# Antibody Fv variants against a DUF1330 protein

The target is a DUF1330 domain-containing protein from Pseudomonadota. The site is a helical stretch that mixes charged and hydrophobic side chains, together with parts of the neighbouring strands.

Target sequence: MKGYLVLDFSITDFNVFKEYIEKIPQFIHQHGGKYIVQGVVPETMEGDWSPERLVILEFPSPEKAKAFLKDPDAQPLFAIRHDSTKSQLILLKDATRALQYYRDQPVT

Starting antibody Fv: VH: QVQLQESGAGLVKPSETLSLTCGVAGGSIEFKTWSWIRQPPGKGLEWIGEIYPNKIILYNPSLKSRVTISVDTSKSQFSLKLSSVTAADTAVYYCARKSFTIKTSSYFAYWGQGTLVTVSS VL: DIQMTQSPSILSASVGDRVTITCRASQSVGNKLAWYQQKPGKAPTLVIYDATKLQSGVPSRFSGTESGTEFTLTISSLQPDDFATYYCQQDKSTPLTFGQGTKLEIK

Modelled complex:
């Protein structure tokens, strides 16, 4: 079961942010994560959600994603991101469990 | 071991576009910071710009209107284009990769050997 | 922009001398300063990073100091192989900037 971290962010101070983006990939990889989307500028297709940049990370499990976020050695880098961006971060879990839920629902 | 090699035309006419490619061997091009730096003959070093792991690119403001840096991950290459060149753009051009640890700042540990580009009529 | 000012521009010295090259930043760079050595026709090579830390493979006669915005590179006993041009470089703020260089000439 894969875990996905989705980060929506806009950079407010790149000279501060620079250290985060240079160093954070090694922590992602140490926890088995990989970039699915590497901070691209998304195109809005519907609605008024207009992220400046979006990152999607895939981890072998939601537990690995949470371990990455709790890594004591990465906390100074997360503080740098918080100080240099406006950002929001969510965890997505295995979509297969959603399908399993609907499969088990009785049809009346 | 990471190895960098610049390639491209060594002679460019004024007002045309300077175009260089840096080939990356012995390591992944992914998730690194790649930079271009130039040195006019007999003069000091000037940072041109760099591309970060998240694909953000920063340029020296003195060159920003004329410069483009890009990466081709399938070819393990990154490139420099500098438009509307003049004699002032004659220099040795270096590609470089930043290195660091968690506890250190970034520095240029890996450099190509450099390629001279002459802007002449 | 952070300006890096090196002195002297040219330094003449004899083998065995202690030499010091100075680099001053126009504003604080913390320890985000590196020193590079460049020999004629060659790319620069890293000597010092983080203002004071010796790069692997660099002889121990090289050392760096930091005091506020003033940085030094010292060679405690100059050797023939040390003839080169030396550059400081700050990595605190873009544009990244180098000092104008110090040419070390052996008498």
């Amino acid at each position: 079961m894969k875990g996905y971290l989705v980060l929506d962010f806009s950079i407010t101070d790149f000279n501060v942010f620079k250290e985060y983006i240079e160093k954070i990939p090694q922590f992602i990889h140490q926890h088995g994560g990989k970039y699915i989307v590497q901070g691209v500028v998304p195109e809005t297709m519907e609605g008024d959600w207009s992220p400046e940049r979006l990152v999607i990370l895939e981890f072998p499990s939601p537990e690995k994603a949470k371990a990455f976020l709790k890594d004591p050695d990465a906390q100074p880098l997360f503080a740098i991101r918080h100080d240099s961006t406006k950002s929001q971060l969510i965890l997505l879990k295995d979509a297969t469990r959603a399908l399993q839920y609907y499969r088990d629902q009785p049809v009346t | 071991q990471v190895q960098l090699q610049e390639s491209g035309a060594g002679l460019v006419k004024p007002s045309e576009t300077l175009s260089l490619t840096c080939g990356v061997a012995g390591g992944s091009i992914e998730f690194k910071t790649w930079s271009w730096i130039r040195q006019p003959p007999g003069k000091g070093l000037e940072w041109i710009g760099e591309i970060y792991p998240n694909k953000i690119i920063l340029y020296n403001p003195s060159l920003k209107s004329r410069v483009t840096i890009s990466v081709d991950t399938s070819k393990s290459q990154f490139s420099l284009k500098l438009s509307s060149v003049t004699a002032a753009d004659t220099a040795v051009y270096y590609c470089a990769r930043k290195s660091f640890t968690i506890k250190t700042s970034s520095y240029f540990a890996y450099w190509g050997q450099g390629t001279l580009v002459t802007v002449s009529s | 922009d952070i300006q890096m000012t090196q002195s002297p521009s040219i330094l003449s010295a004899s083998v065995g001398d202690r030499v010091t090259i100075t680099c001053r930043a126009s504003q604080s760079v913390g320890n985000k300063l590196a020193w590079y050595q460049q020999k004629p026709g060659k790319a620069p090579t890293l000597v010092i990073y983080d203002a004071t830390k010796l790069q692997s493979g660099v002889p121990s006669r090289f050392s760096g100091t930091e005091s506020g915005t003033e940085f030094t590179l010292t060679i405690s006993s100059l050797q023939p192989d040390d003839f080169a041009t030396y550059y400081c470089q700050q990595d605190k703020s873009t544009p990244l900037t180098f000092g104008q260089g110090t040419k070390l000439e052996i008498k």

Binder residues are marked HC (heavy chain) or LC (light chain), and unmarked residues belong to the target. Numbering is sequential along each chain and follows no antibody scheme. All structures and binding outcomes here are computed rather than measured.

## 1. HC Pro53→Met

HC Pro53→Met seems to leave predicted affinity intact. The proline, in CDR-H2, only grazes target Ile21, Glu22, Pro25 and Gln38, whereas the longer methionine rests against Pro25 and Tyr35. Elsewhere, LC Thr94 gains contact with Lys18 and HC Tyr52 loses contact with Phe14. The gains and the loss may cancel, and the starting design is kept.

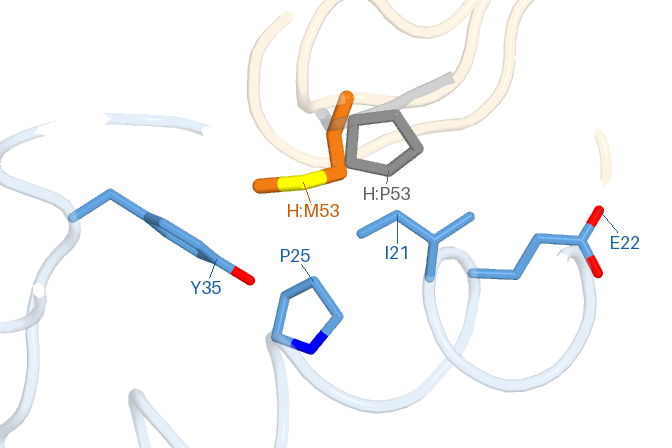
HC Pro53→Met with target Ile21, Glu22, Pro25 and Tyr35, showing the old side chain in gray, the new one in orange and target residues in blue. In every panel, a dashed line is a polar contact in that particular model; the text goes by what most predictions agree on, which may be fewer bonds.

## 2. LC Asp91→Arg/Ser93→Asp

The candidate carrying LC Asp91→Arg/Ser93→Asp is predicted to fall far short of the starting design in binding the target. In CDR-L3, LC Asp91 forms a salt bridge and a backbone hydrogen bond with Lys18, while LC Ser93 hydrogen-bonds to Asn15. The variant has no reliable modelled placement. Arginine could repel Lys18, but the effects of the two mutations cannot be separated, and neither is kept.

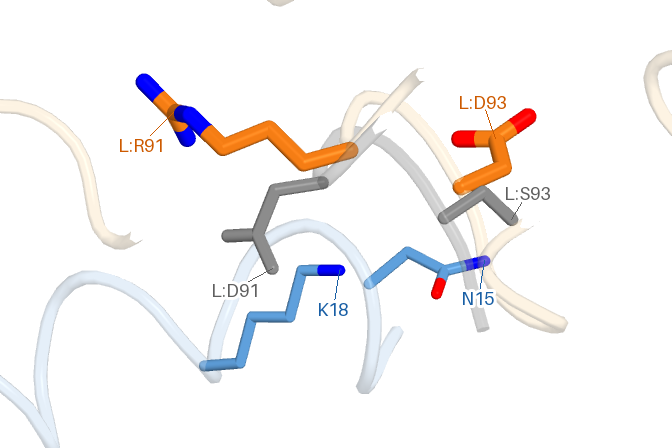
LC Asp91→Arg/Ser93→Asp with target Asn15 and Lys18.

## 3. HC Ile56→Tyr

The HC Ile56→Tyr variant is expected to bind the target far worse than the starting design. The CDR-H2 isoleucine lies against Phe14 and Arg53, and with tyrosine there the complex takes no dependable arrangement. A large ring with a polar tip may fit poorly in a space suited to a branched aliphatic side chain. Isoleucine stays.

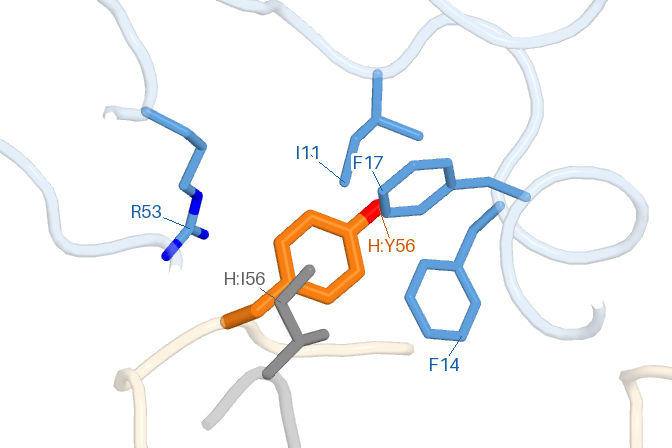
HC Ile56→Tyr with target Ile11, Phe14, Phe17 and Arg53.

## 4. HC Ile56→Phe/Lys98→Asp

In this model, HC Ile56→Phe/Lys98→Asp appears to leave the binder far worse at binding the target. A ring again replaces the isoleucine beside Phe14 and Arg53. In CDR-H3, HC Lys98 forms a salt bridge with Glu22 while also lying near Lys18. Aspartate might suit Lys18 but would probably repel Glu22. The variant's binding geometry is uncertain, either mutation could be responsible, and both are dropped.

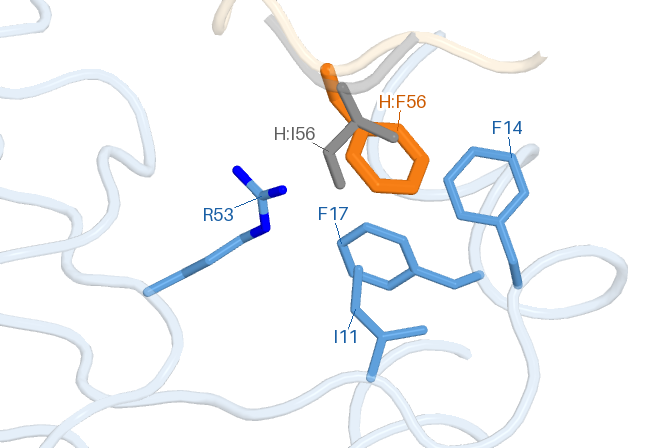
HC Ile56→Phe, laid onto the earlier design's pose, with target Ile11, Phe14, Phe17 and Arg53.

## 5. LC Ser93→Asn

LC Ser93→Asn seems to enhance predicted affinity. Serine hydrogen-bonds to target Asn15, while the new asparagine sits against that residue without the bond. The somewhat larger amide may cover this polar spot better, although the contacts alone do not explain the gain. This candidate becomes the best design so far.

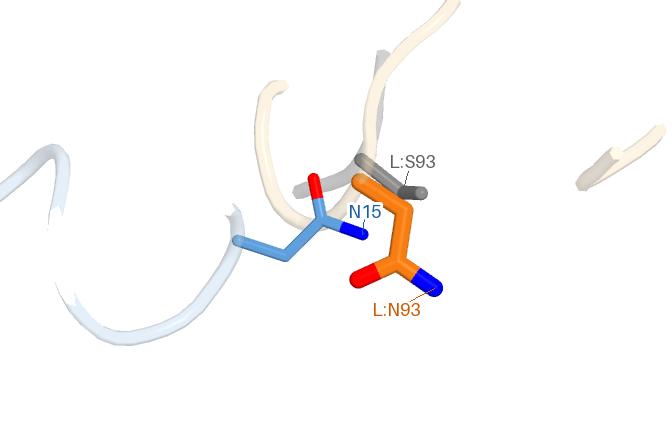
LC Ser93→Asn with target Asn15.

## 6. HC Lys98→Tyr

With HC Lys98→Tyr, the binder greatly underperforms the best design so far in predicted binding. Tyrosine cannot reproduce the lysine's salt bridge with Glu22, and no trustworthy bound orientation emerges. The bridge plausibly outweighs any repulsion from Lys18, though the ring's bulk may also hurt. Lysine is retained.

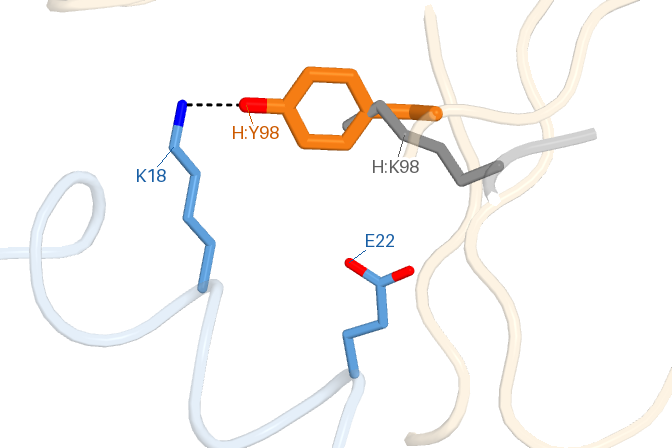
HC Lys98→Tyr with target Lys18 and Glu22.

## 7. HC Leu58→Val

The HC Leu58→Val variant is predicted to bind the target better. At this CDR-H2 position, both side chains make hydrophobic contact with Phe14. The shorter, β-branched valine may accommodate the ring more comfortably, but the unchanged partner offers no clear explanation. The mutation joins LC Ser93→Asn in the best design so far.

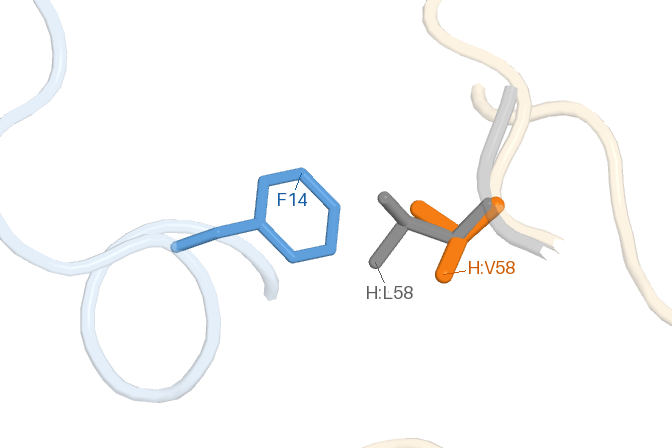
HC Leu58→Val with target Phe14.

## 8. HC Tyr52→Leu

As modelled, HC Tyr52→Leu appears to make the binder much worse at binding the target. The CDR-H2 tyrosine spans Phe14, Lys18, Ile21 and Glu22 along the helical face, and leucine reaches the same residues. Around Lys18, a salt bridge with HC Glu50 appears and the backbone hydrogen bond with LC Asp91 disappears. The broad ring may fill this surface, and position Lys18, in a way leucine cannot. Tyrosine stays.

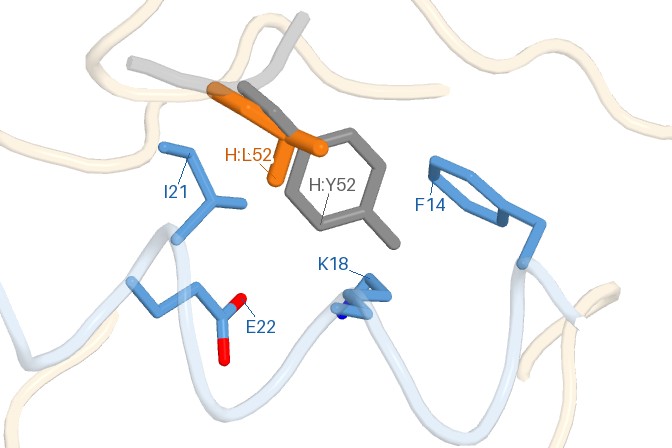
HC Tyr52→Leu with target Phe14, Lys18, Ile21 and Glu22.

## 9. HC Phe31→Gly/Ile102→Phe

HC Phe31→Gly/Ile102→Phe seems to diminish predicted affinity sharply. HC Phe31, in CDR-H1, covers Pro25, His29, Tyr35 and Gln38. HC Ile102, in CDR-H3, leans on Gln26 and Phe27 and makes a backbone hydrogen bond to Lys23. The variant cannot be placed reliably. Glycine removes a broad contact surface and the new phenylalanine may crowd the helix, so either could account for the loss. Neither is carried forward.

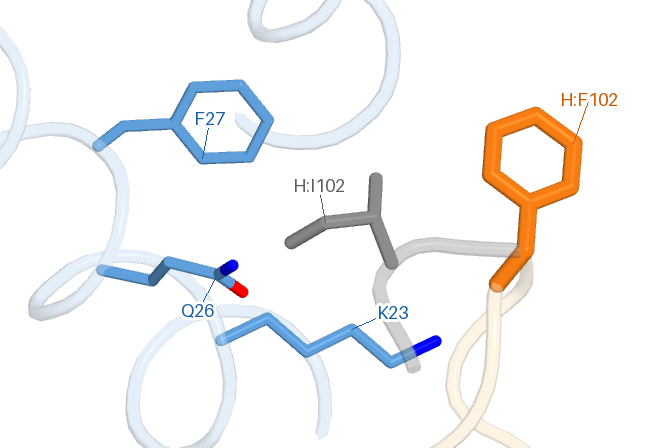
HC Ile102→Phe, laid onto the earlier design's pose, with target Lys23, Gln26 and Phe27.

## 10. HC Phe31→His/Thr101→Tyr

The candidate with HC Phe31→His/Thr101→Tyr trails the best design so far by a wide margin in computed binding. Histidine offers a smaller, more polar ring to the patch around Pro25, His29 and Tyr35. HC Thr101, in CDR-H3, only brushes Lys23, but a bulky tyrosine could disturb its loop. With both changed and no dependable bound structure, the cause remains open. Both mutations are set aside.

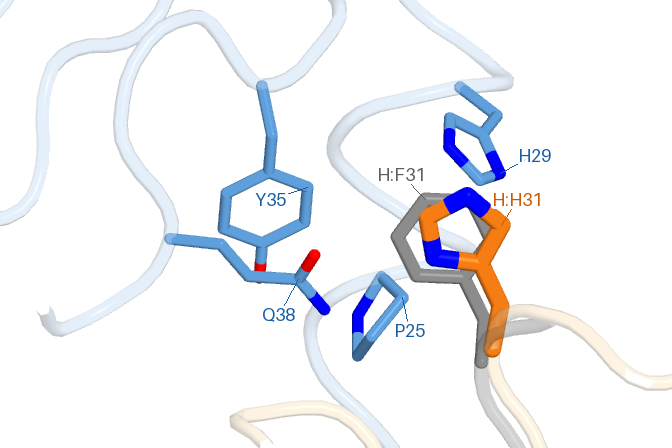
HC Phe31→His, laid onto the earlier design's pose, with target Pro25, His29, Tyr35 and Gln38.

## 11. HC Tyr52→Arg/Phe100→Trp

The HC Tyr52→Arg/Phe100→Trp variant is expected to bind the target far worse. Arginine replaces the ring over Phe14 and Ile21 and could bring positive charge close to Lys18. Tryptophan enlarges the CDR-H3 side chain that lies along Glu22 and Lys23. Repulsion and crowding are both plausible, but the new contacts are too uncertain to tell. The pair is not kept.

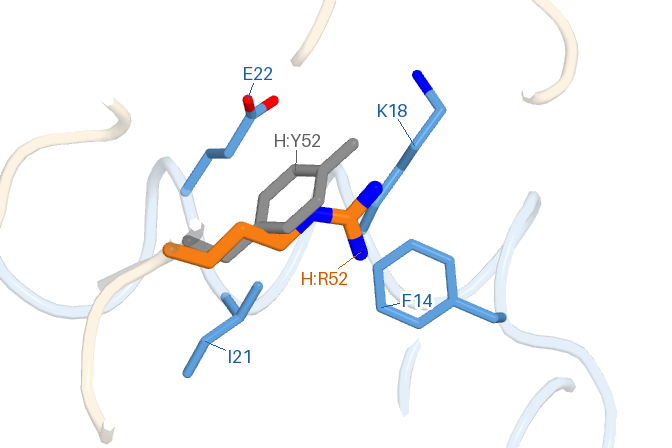
HC Tyr52→Arg, laid onto the earlier design's pose, with target Phe14, Lys18, Ile21 and Glu22.

## 12. LC Asp91→Asn

In this model, LC Asp91→Asn appears to leave the binder no better or worse at binding the target. Asparagine keeps the backbone hydrogen bond to Lys18. Being neutral, it gives up the salt bridge with that lysine but also removes a negative charge near Glu22. These effects may offset each other, and aspartate remains in place.

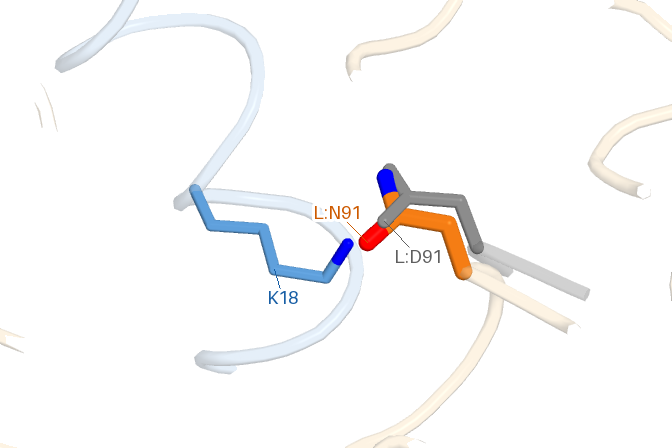
LC Asp91→Asn with target Lys18.

## 13. LC Asn93→Tyr

LC Asn93→Tyr seems to lower predicted affinity. Tyrosine still touches Asn15, and new contacts form between HC Pro53 and Pro25 and between LC Thr94 and Phe14. These contacts do not explain the decline. Since asparagine fares better than both serine and tyrosine, a medium-sized amide may fit here, and it is retained.

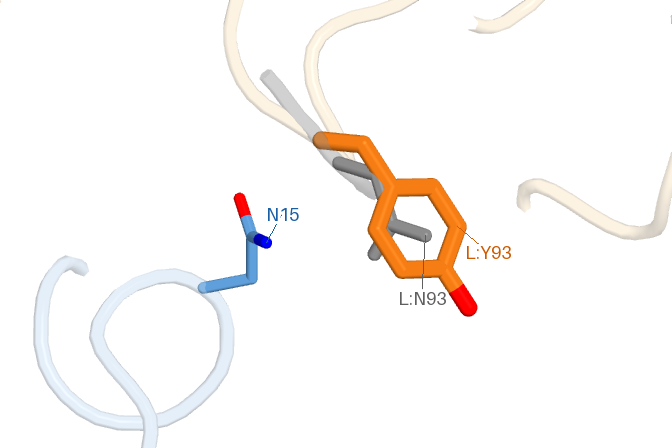
LC Asn93→Tyr with target Asn15.

## 14. HC Lys32→Asn/Asn54→Gln

Carrying HC Lys32→Asn/Asn54→Gln, the binder is predicted to outperform the best design so far in binding the target. HC position 32, in CDR-H1, makes no consistent target contact before or after. In CDR-H2, HC Asn54 touches only Ile21, while the longer glutamine also reaches Tyr35, Gln38 and Val55 and makes a backbone hydrogen bond to Gln38.

Nearby, HC Ile56 gains contact with Phe9 and Phe17. HC Pro53 gains Pro25 but loses its contact with Glu22 and its backbone hydrogen bond to Gln38, and HC Thr33 loses a hydrogen bond to Glu22. Wider coverage of the strands could explain the improvement, although neither mutation is tested alone. Both are carried forward.

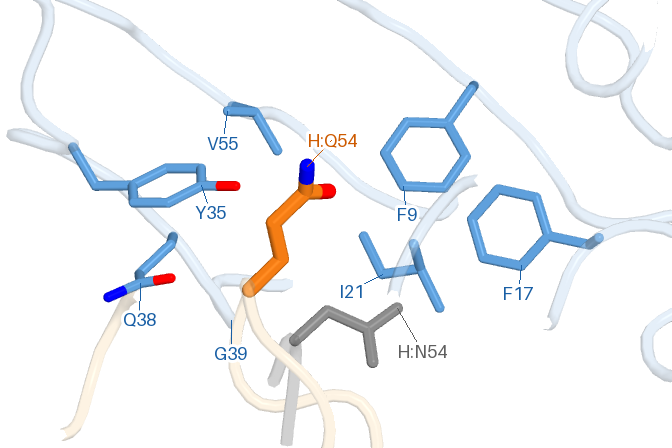
HC Asn54→Gln with target Phe9, Phe17, Ile21, Tyr35, Gln38, Gly39 and Val55.

## 15. LC Asn93→Ser/Thr94→Ser

The LC Asn93→Ser/Thr94→Ser variant is computed to bind the target worse. LC Ser93 returns to hydrogen-bonding with Asn15, undoing candidate 5. LC Ser94 keeps the backbone hydrogen bond to Asn15 but lacks threonine's methyl group and loses contact with Phe14. Reduced packing at either CDR-L3 position may contribute, and neither mutation is kept.

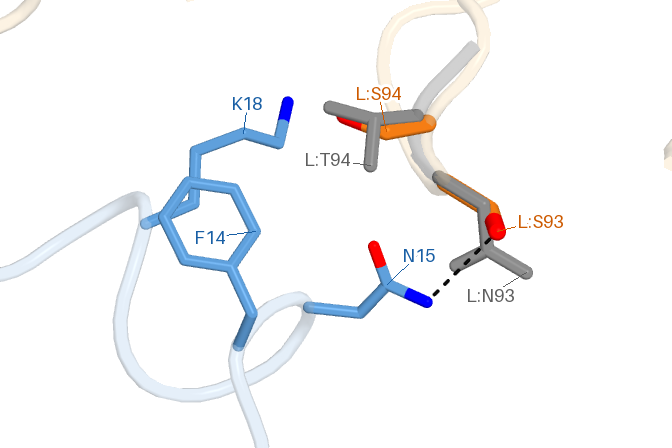
LC Asn93→Ser/Thr94→Ser with target Phe14, Asn15 and Lys18.

## 16. HC Gln54→Leu

As modelled, HC Gln54→Leu appears to leave binding about the same. Leucine still meets Ile21, Tyr35 and Gln38, but loses Val55 and the backbone hydrogen bond to Gln38. HC Ile56 loses contact with Phe9 and Ile21, while HC Pro53 regains Glu22. This suggests that reaching Tyr35 and Gln38 may matter more than polarity or that hydrogen bond. Glutamine stays.

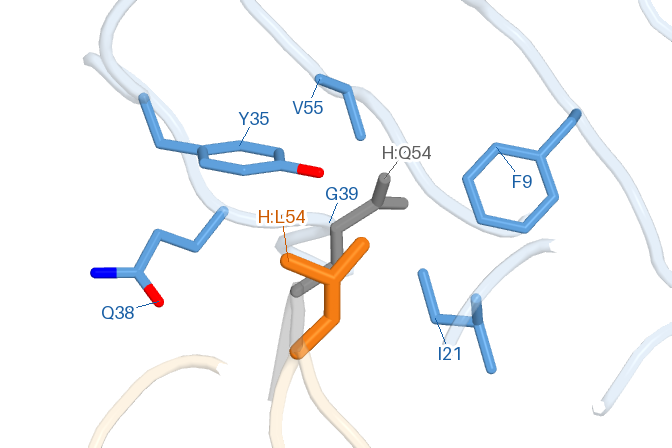
HC Gln54→Leu with target Phe9, Ile21, Tyr35, Gln38, Gly39 and Val55.

## The final design and what the target favours

The overall best is candidate 14, which combines HC Lys32→Asn/Asn54→Gln/Leu58→Val with LC Ser93→Asn. It is predicted to bind far better than the starting design, with moderate confidence in its modelled interface.

Final sequence: VH: QVQLQESGAGLVKPSETLSLTCGVAGGSIEFNTWSWIRQPPGKGLEWIGEIYPQKIIVYNPSLKSRVTISVDTSKSQFSLKLSSVTAADTAVYYCARKSFTIKTSSYFAYWGQGTLVTVSS VL: DIQMTQSPSILSASVGDRVTITCRASQSVGNKLAWYQQKPGKAPTLVIYDATKLQSGVPSRFSGTESGTEFTLTISSLQPDDFATYYCQQDKNTPLTFGQGTKLEIK

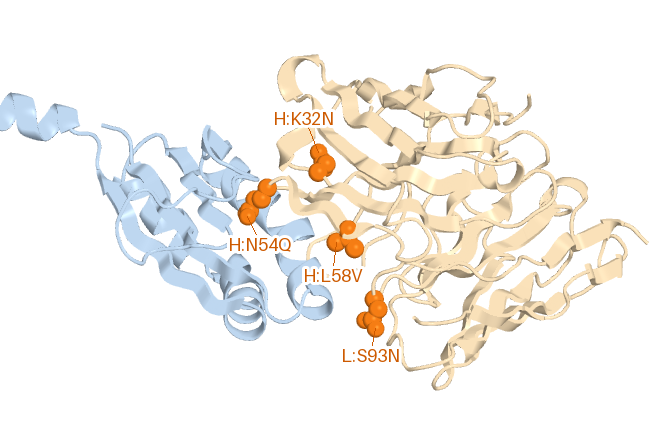
The whole final complex, with the target in pale blue, the binder in pale orange and side chains that differ from the start as orange spheres.

The predictions favour a broad aromatic ring, HC Tyr52, across target Phe14, Lys18, Ile21 and Glu22. Compact hydrophobic side chains accompany it: HC Val58 at Phe14, and HC Ile56 at Phe9, Phe17 and Ile21. HC position 54 accepts glutamine or leucine, both of which reach Tyr35 and Gln38. HC Phe31, HC Phe100 and HC Ile102 cover the stretch from Glu22 to His29, though the case for keeping each rests on paired mutations.

Among polar contacts, the predictions favour the positive HC Lys98 opposite Glu22, aspartate or asparagine at LC position 91 beside Lys18, and the medium-sized LC Asn93 against Asn15. LC Thr94 links Asn15 with Phe14.

They disfavour tyrosine at HC positions 56 and 98 or LC position 93, and leucine in place of HC Tyr52. On the weaker evidence of paired mutations, they also argue against reversing the charges that pair with Lys18 and Glu22, shrinking HC Phe31 or adding bulk to CDR-H3.